Student: The target is bacterial segregation and condensation protein B: MSGLKGILEAILFVSGEPLSVDRMLGVVEGVSRAELVSALQALKADYAVEGRGLQLVEVAGGFQIATRPDCAPWIKRLERAKESARLSRSAMETLAIVAYKQPVVRAEIEQIRGVDSAGVLKTLLERRLIRIVGRKDAPGRPIMYGTTRQFLQAFGLKDLADLPALRDIKELKEAEQFTLPTPDVDAEASSEKGRSSTSETESRGV

The starting design is a 75-residue minibinder: MKKEEKKKERKKLEKLVKKIIKKAEKYFENHPESDTREIELYVDFLRVFIKSKDGYFSFDQIYYVIKKVSKIISK

The two are predicted to dock like this:
């Protein structure tokens, strides 16, 4: 394992975080972008063979070595053994609010949740899942929160465009007059909003 | 939209949200091999909606999240 592919594998493994192509080009001198991308594709193919526990994924604007989904039961059992590291339901709910409403202030989060959120915000900041993005031009100049690159990594998202934003939802509404989608198939779709669910944002099985 | 119509629409939406949450939880049980991190985030957003008062989330936001969850659990 002494070629470009092996070098990229080693730096991706040691990094422990997604690396962009540009960042990898800065580390591995004397390699064109085309050569580097070709090596990443070859590395991805090497992980695609049956019986491997790892894969190469694009996440958070870069590439990362990750576990394969079919290993999830054993990974979940390992994570349960480290349960003090898991986010509480309260922290997960707050994180979801920040992800969808960002930039958002604490008062807005507390209005939505109906409970004090100072502790969970501190936890999310310490875990680097959220960050301070500025201060709102309002009395008291309250801190505004947003998500981080580590948030994208933690949830397997390629970028923030994978999340519905208020603007994206308005664009979807204007582009579609739709029945509410059903959870599985359109067979239960109707004009009643209470019977239809939101349909897909991304295809995975085309 | 009249206040009465909006309350009726919200009740219909809450029923759908509860249905999709239940289906997602069944999906988690039946697919231990799946990476569920993304869909768990969306389901937690739907749980927040159920607990929230009117006016903090547009119904279109909720329908869109339901659509994303449905797509993931149907594949």
């Amino acid at each position: 394992m002494s070629g470009l592919k092996g070098i990229l594998e080693a730096i991706l493994f040691v990094s422990g975080e997604p690396l962009s192509v540009d960042r990898m080009l800065g580390v591995v001198e004397g390699v064109s972008r085309a050569e580097l991308v070709s090596a990443l594709q070859a590395l991805k193919a090497d992980y695609a063979v049956e019986g491997r526990g790892l894969q190469l994924v694009e996440v958070a604007g870069g590439f990362q070595i990750a576990t394969r989904p079919d290993c999830a039961p054993w990974i979940k059992r390992l994570e349960r053994a480290k349960e003090s590291a898991r986010l509480s339901r309260s922290a997960m709910e707050t994180l979801a609010i920040v992800a969808y409403k960002q930039p958002v202030v604490r008062a807005e989060i507390e209005q939505i949740r109906g409970v004090d959120s100072a502790g969970v915000l501190k936890t999310l900041l310490e875990r680097r899942l959220i960050r301070i993005v500025g201060r709102k031009d309002a009395p008291g100049r309250p801190i505004m929160y947003g998500t981080t690159r580590q948030f994208l990594q933690a949830f397997g998202l390629k970028d923030l465009a994978d999340l519905p934003a208020l603007r994206d939802i308005k664009e979807l509404k204007e582009a579609e007059q739709f029945t509410l989608p059903t959870p599985d198939v359109d067979a239960e779709a109707s004009s009643e909003k209470g019977r239809s669910s939101t349909s897909e944002t991304e295809s995975r099985g085309v | 939209m009249k206040k009465e119509e909006k309350k009726k629409e919200r009740k219909k939406l809450e029923k759908l949200v509860k249905k999709i949450i239940k289906k997602a939880e069944k999906y988690f049980e039946n697919h231990p091999e799946s990476d569920t991190r993304e869909i768990e985030l969306y389901v937690d957003f739907l749980r927040v909606f159920i607990k929230s008062k009117d006016g903090y989330f547009s119904f279109d936001q909720i329908y869109y999240v339901i659509k994303k969850v449905s797509k993931i659990i149907s594949k």

Where do they meet?

Tutor: The binder's second and third helices and their connecting loop cover a mostly helical site, including target Arg89 to Lys101, Ile112, and Phe151 to Pro164. Every structure and outcome here is computed rather than measured.

Student: What does p.Glu38Gln do in the binder's second helix?

Tutor: It is predicted to be neutral. Either side chain rests against target Leu157, suggesting that this contact needs no charge. The starting design stays.

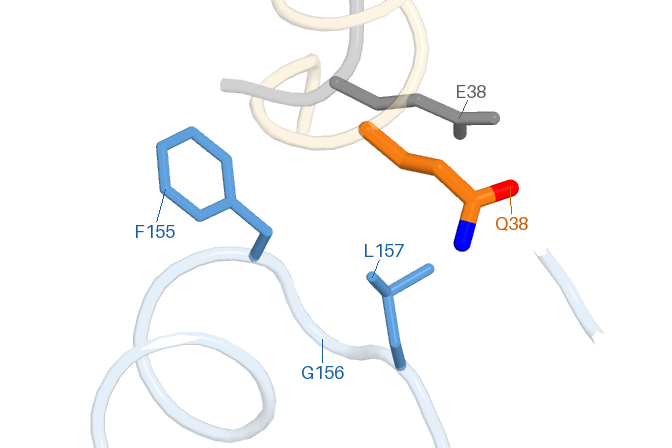
The p.Glu38Gln swap, with the old side chain gray, the new one orange, and target Phe155, Gly156 and Leu157 blue. In every panel, a dashed line is a polar contact in that particular model; the text follows the consensus of the predictions, so the two can differ.

Student: And p.Lys12Asn, in the first helix?

Tutor: Predicted binding hardly changes, so the swap is dropped. Neither residue keeps a consistent contact with the target.

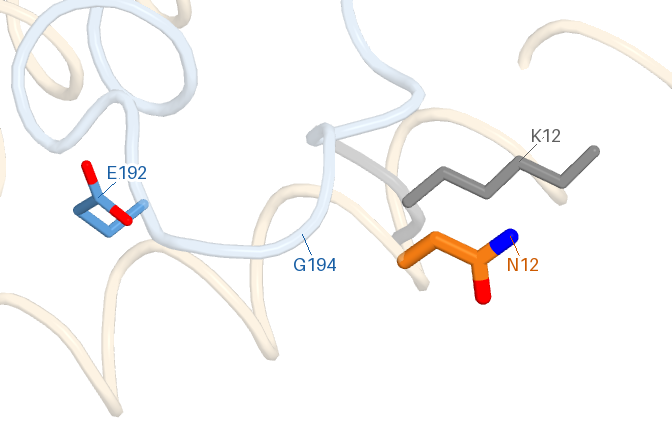
The p.Lys12Asn swap with target Glu192 and Gly194.

Student: What about p.Val65Thr, in the third helix?

Tutor: The modelled interface improves, making this the best design so far. Valine lies against target Tyr100 and Pro164, whereas threonine hydrogen-bonds to that tyrosine. Adding a hydroxyl with little change in size probably suits the tyrosine's polar tip, although the binder also shifts.

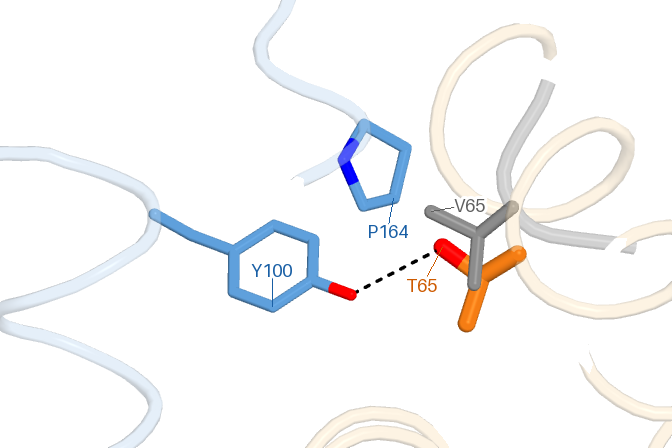
The p.Val65Thr swap with target Tyr100 and Pro164.

Student: Building on that, how does p.Val48His fare in the second helix?

Tutor: It is predicted to be strongly deleterious. Valine nestles against target Glu93 and Ile97, and the larger, more polar histidine may not fit. The variant cannot be placed reliably, so its contacts are unknown.

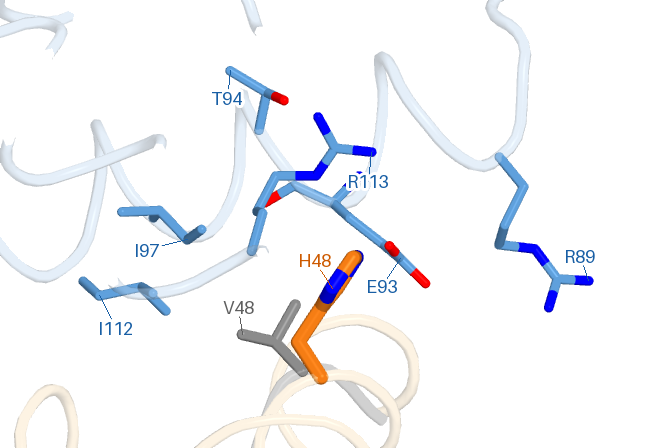
The p.Val48His variant laid onto the earlier pose, with target Glu93, Ile97 and Ile112.

Student: What happens with p.Ser58Lys, in the connecting loop?

Tutor: The modelled interface holds level, and serine stays. It only grazes target Leu166, and lysine finds no lasting partner.

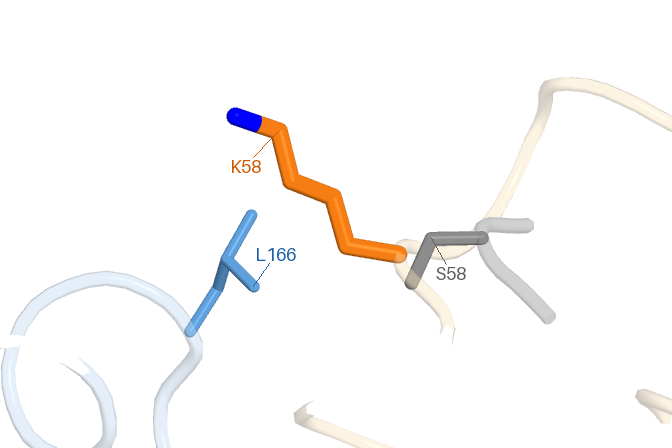
The p.Ser58Lys swap with target Leu166.

Student: And p.Tyr42Gln, in the second helix?

Tutor: This variant is predicted to bind more weakly. Glutamine keeps tyrosine's contact with target Pro164 but loses its hydrogen bond to the backbone of target Asp162. The bond between binder Thr65 and target Tyr100 also disappears, so the binder's tyrosine may help seat the neighbouring helix.

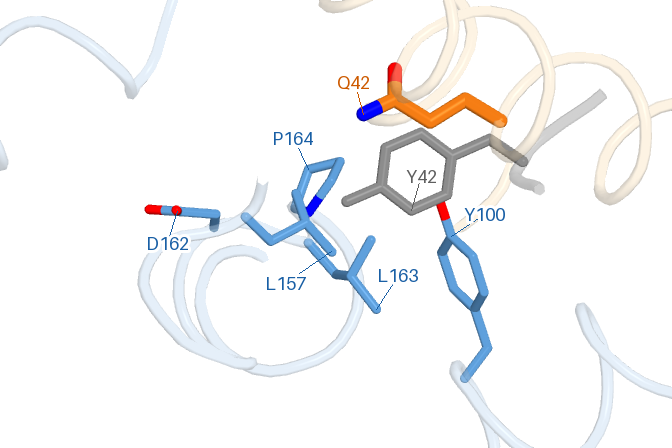
The p.Tyr42Gln swap with target Tyr100, Asp162 and Pro164.

Student: What does p.Val48Ala do?

Tutor: The modelled interface deteriorates. Alanine still touches target Ile97 but no longer Glu93, and binder Phe57 loses contact with target Lys101. Together with the histidine result, this suggests a spot suited to a nonpolar group of about valine's size.

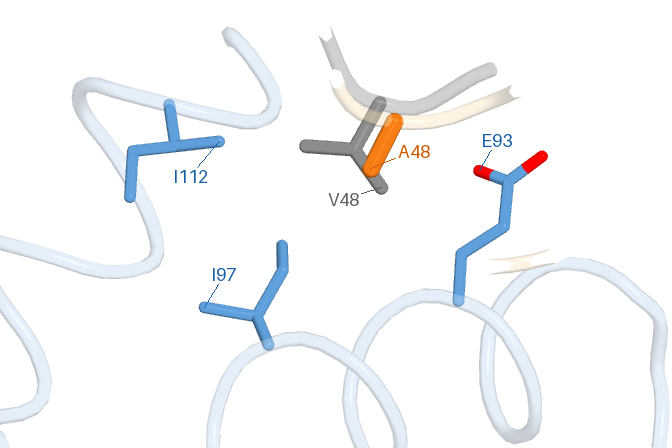
The p.Val48Ala swap with target Glu93, Ile97 and Ile112.

Student: The next step reverses a charge in the second helix. How does p.Arg47Glu turn out?

Tutor: It is predicted to be deleterious. The binder's arginine sits near target Arg89, so an acid might seem attractive, but glutamate forms no stable contact. The binder moves, and its Lys68 loses a hydrogen bond to the backbone of target Asp162, which may contribute.

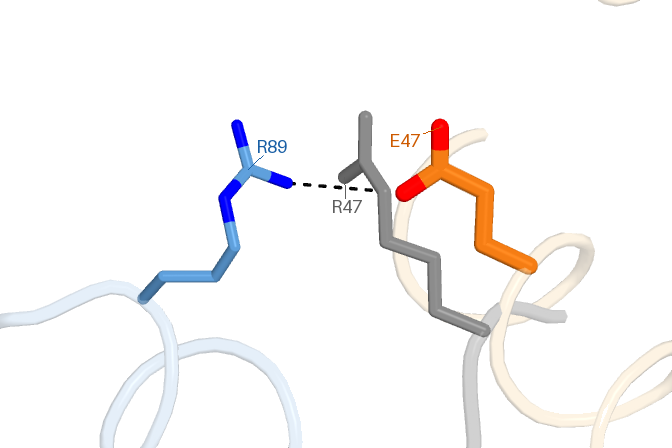
The p.Arg47Glu swap with target Arg89.

Student: And p.Ser70Gln, in the third helix?

Tutor: The prediction is neutral, and the swap is set aside. Neither side chain engages the target steadily, and a contact gained between binder Tyr63 and target Leu180 brings no evident benefit.

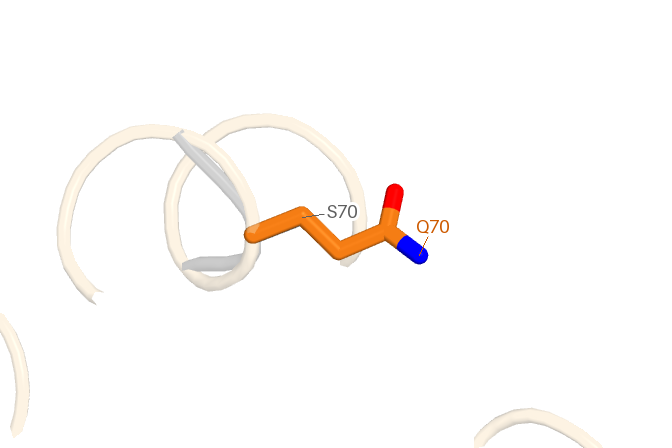
The p.Ser70Gln swap, with the old binder laid onto the new pose.

Student: Back in the loop, what about p.Ser58Asp?

Tutor: Predicted binding is much the same, so serine remains. Aspartate makes fuller contact with target Leu166, but with lysine also tolerated, charge seems to matter little here.

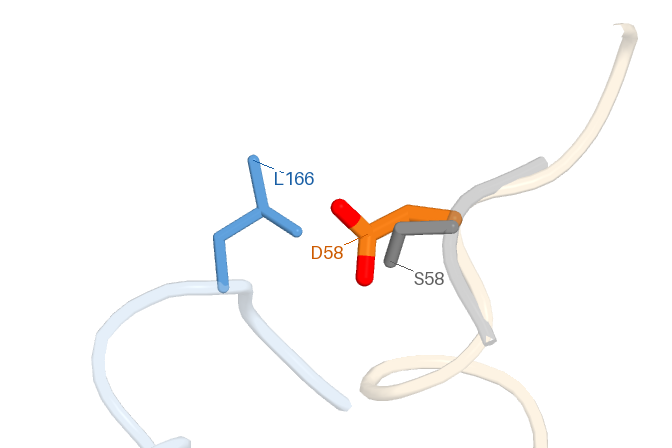
The p.Ser58Asp swap with target Leu166, the old binder laid onto the new pose.

Student: What comes of p.Asp44Ser, in the second helix?

Tutor: It is predicted to bind much more tightly and becomes the best design so far. Aspartate's salt bridge with target Arg89 gives way to serine resting against target Met92. A small, uncharged residue may settle more easily beside that nonpolar side chain, since drawing a carboxylate out of water can cost more than a salt bridge repays.

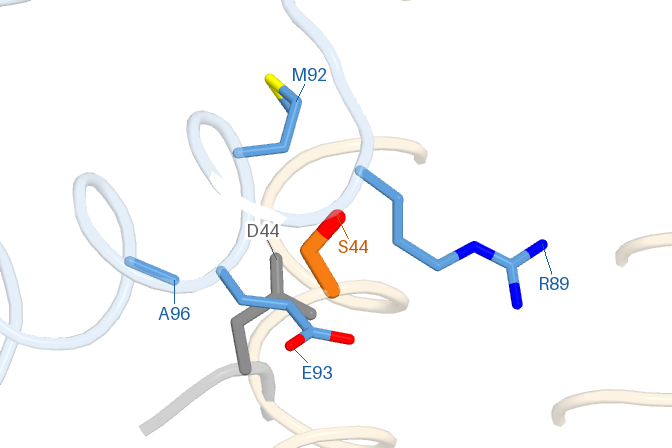
The p.Asp44Ser swap with target Arg89, Met92, Glu93 and Ala96.

Student: With that carried forward, what does p.Leu41Ala do in the same helix?

Tutor: The modelled interface deteriorates sharply. Leucine spans target Ala96, Phe151 and Phe155, while alanine reaches only Phe155. That probably leaves a hydrophobic hollow underfilled. Binder Lys51 also ends up near the similarly charged target Arg89.

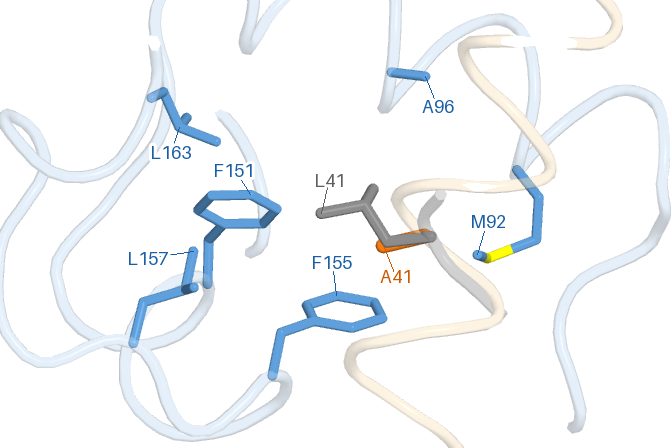
The p.Leu41Ala swap with target Ala96, Phe151 and Phe155.

Student: And p.Arg37Ser, a turn earlier?

Tutor: It is predicted to be neutral and is not kept. Arginine hydrogen-bonds to the backbone of target Gln153 and Ala154 and leans on Ala154 and Phe155. Serine retains only the Phe155 contact, while binder Asp60 now meets target Ile169. Those hydrogen bonds may be worth little, or their loss may be offset.

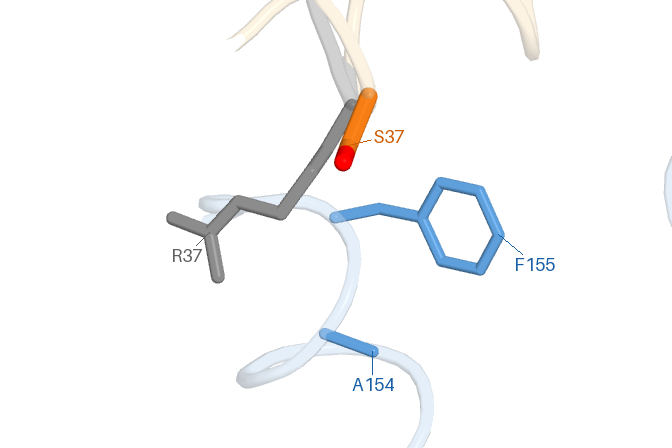
The p.Arg37Ser swap with target Ala154 and Phe155, the old binder laid onto the new pose.

Student: How does p.Thr65Ala fare?

Tutor: This design is predicted to bind far more weakly. Alanine cannot make threonine's hydrogen bond to target Tyr100, and it seems too short to offer packing instead.

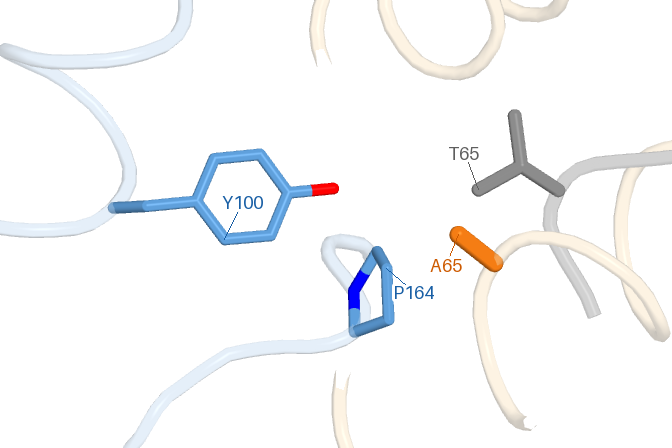
The p.Thr65Ala swap with target Tyr100 and Pro164.

Student: What if p.Glu38Gln is repeated on the best design so far?

Tutor: Again predicted binding barely moves, and glutamate stays. Glutamine preserves the contact with target Leu157 and adds a hydrogen bond to the backbone of target Gly156, perhaps merely replacing one with water.

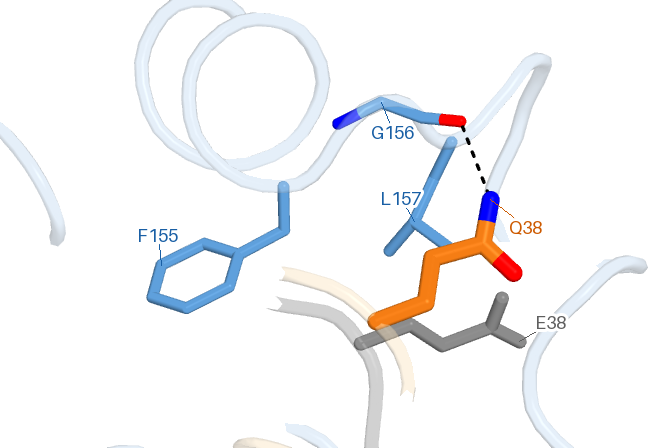
The p.Glu38Gln swap with target Phe155, Gly156 and Leu157.

Student: And p.Thr65Phe?

Tutor: That is predicted to be severely deleterious. The ring presses against target Tyr100 and Pro164, as the original valine does, but the hydrogen bond is gone. Threonine outperforms valine, alanine and phenylalanine, which points to a preference for a compact side chain with a hydroxyl.

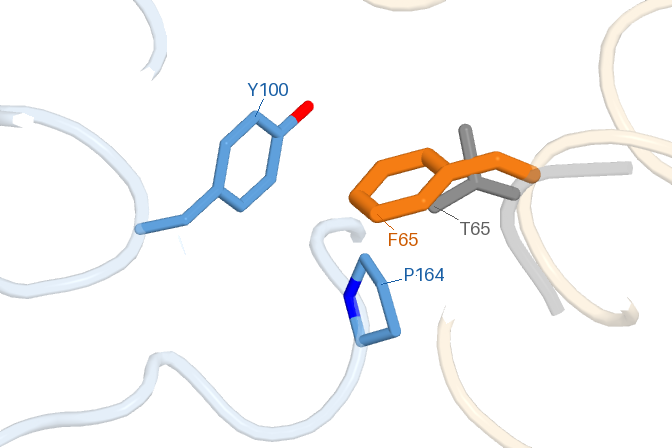
The p.Thr65Phe swap with target Tyr100 and Pro164.

Student: What about p.Glu9Met, in the first helix?

Tutor: The modelled interface is about as good as before, so the swap is not adopted. Glutamate just brushes target Thr201 and Glu202, whereas methionine meets target Phe178. Binder Phe59 and Tyr63 gain contacts with target Phe178 and Pro181, respectively, but this packing outside the main site appears to add little.

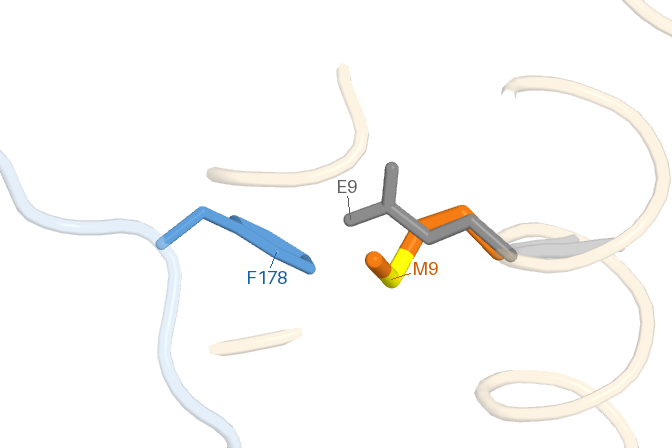
The p.Glu9Met swap with target Phe178, the old binder laid onto the new pose.

Student: And p.Ser34Asp, in the loop before the second helix?

Tutor: This step is predicted to be neutral, leaving serine in place. It only skims target Lys76, and aspartate, despite its complementary charge, makes no persistent contact.

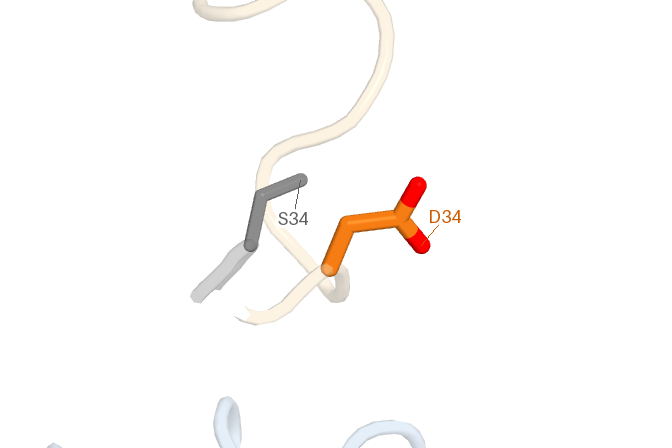
A close-up of the p.Ser34Asp swap.

Student: Which design comes out best overall?

Tutor: The one carrying p.Asp44Ser/p.Val65Thr, which has a confidently modelled interface and is predicted to bind far more tightly than the start: MKKEEKKKERKKLEKLVKKIIKKAEKYFENHPESDTREIELYVSFLRVFIKSKDGYFSFDQIYYTIKKVSKIISK

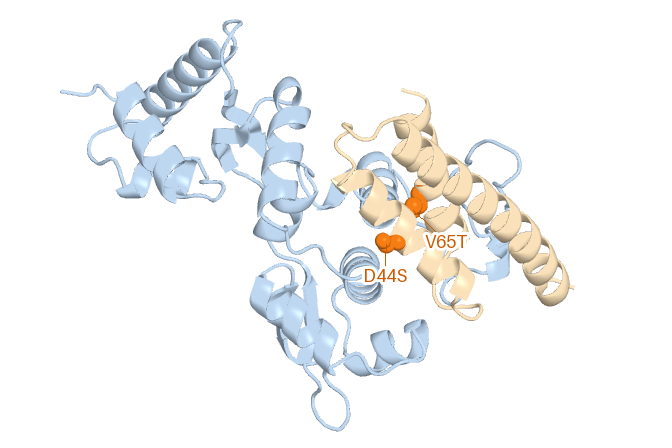
The whole final complex, with the target pale blue, the binder pale orange, and the p.Asp44Ser/p.Val65Thr side chains as orange spheres.

Student: So what does this target want from a binder?

Tutor: The predictions favor well-sized nonpolar side chains on the binder's second helix: Leu41 against target Ala96, Phe151 and Phe155, and Val48 against target Glu93 and Ile97. They also favor small, uncharged binder Ser44 beside target Met92, and hydroxyls on binder Thr65, for target Tyr100, and binder Tyr42, although the latter's backbone bond is not evident in the final model. Binder Phe45, Lys51, Tyr56 and Phe57 also contact the site, but their importance is untested.

They argue against shrinking binder Leu41, moving far from valine's size at 48, putting glutamine at 42, removing the hydroxyl at 65, or placing acids at 44 or 47 simply because target Arg89 is near. The swaps at binder positions 9, 12, 34, 37, 38, 58 and 70 make little predicted difference, even when they add contacts.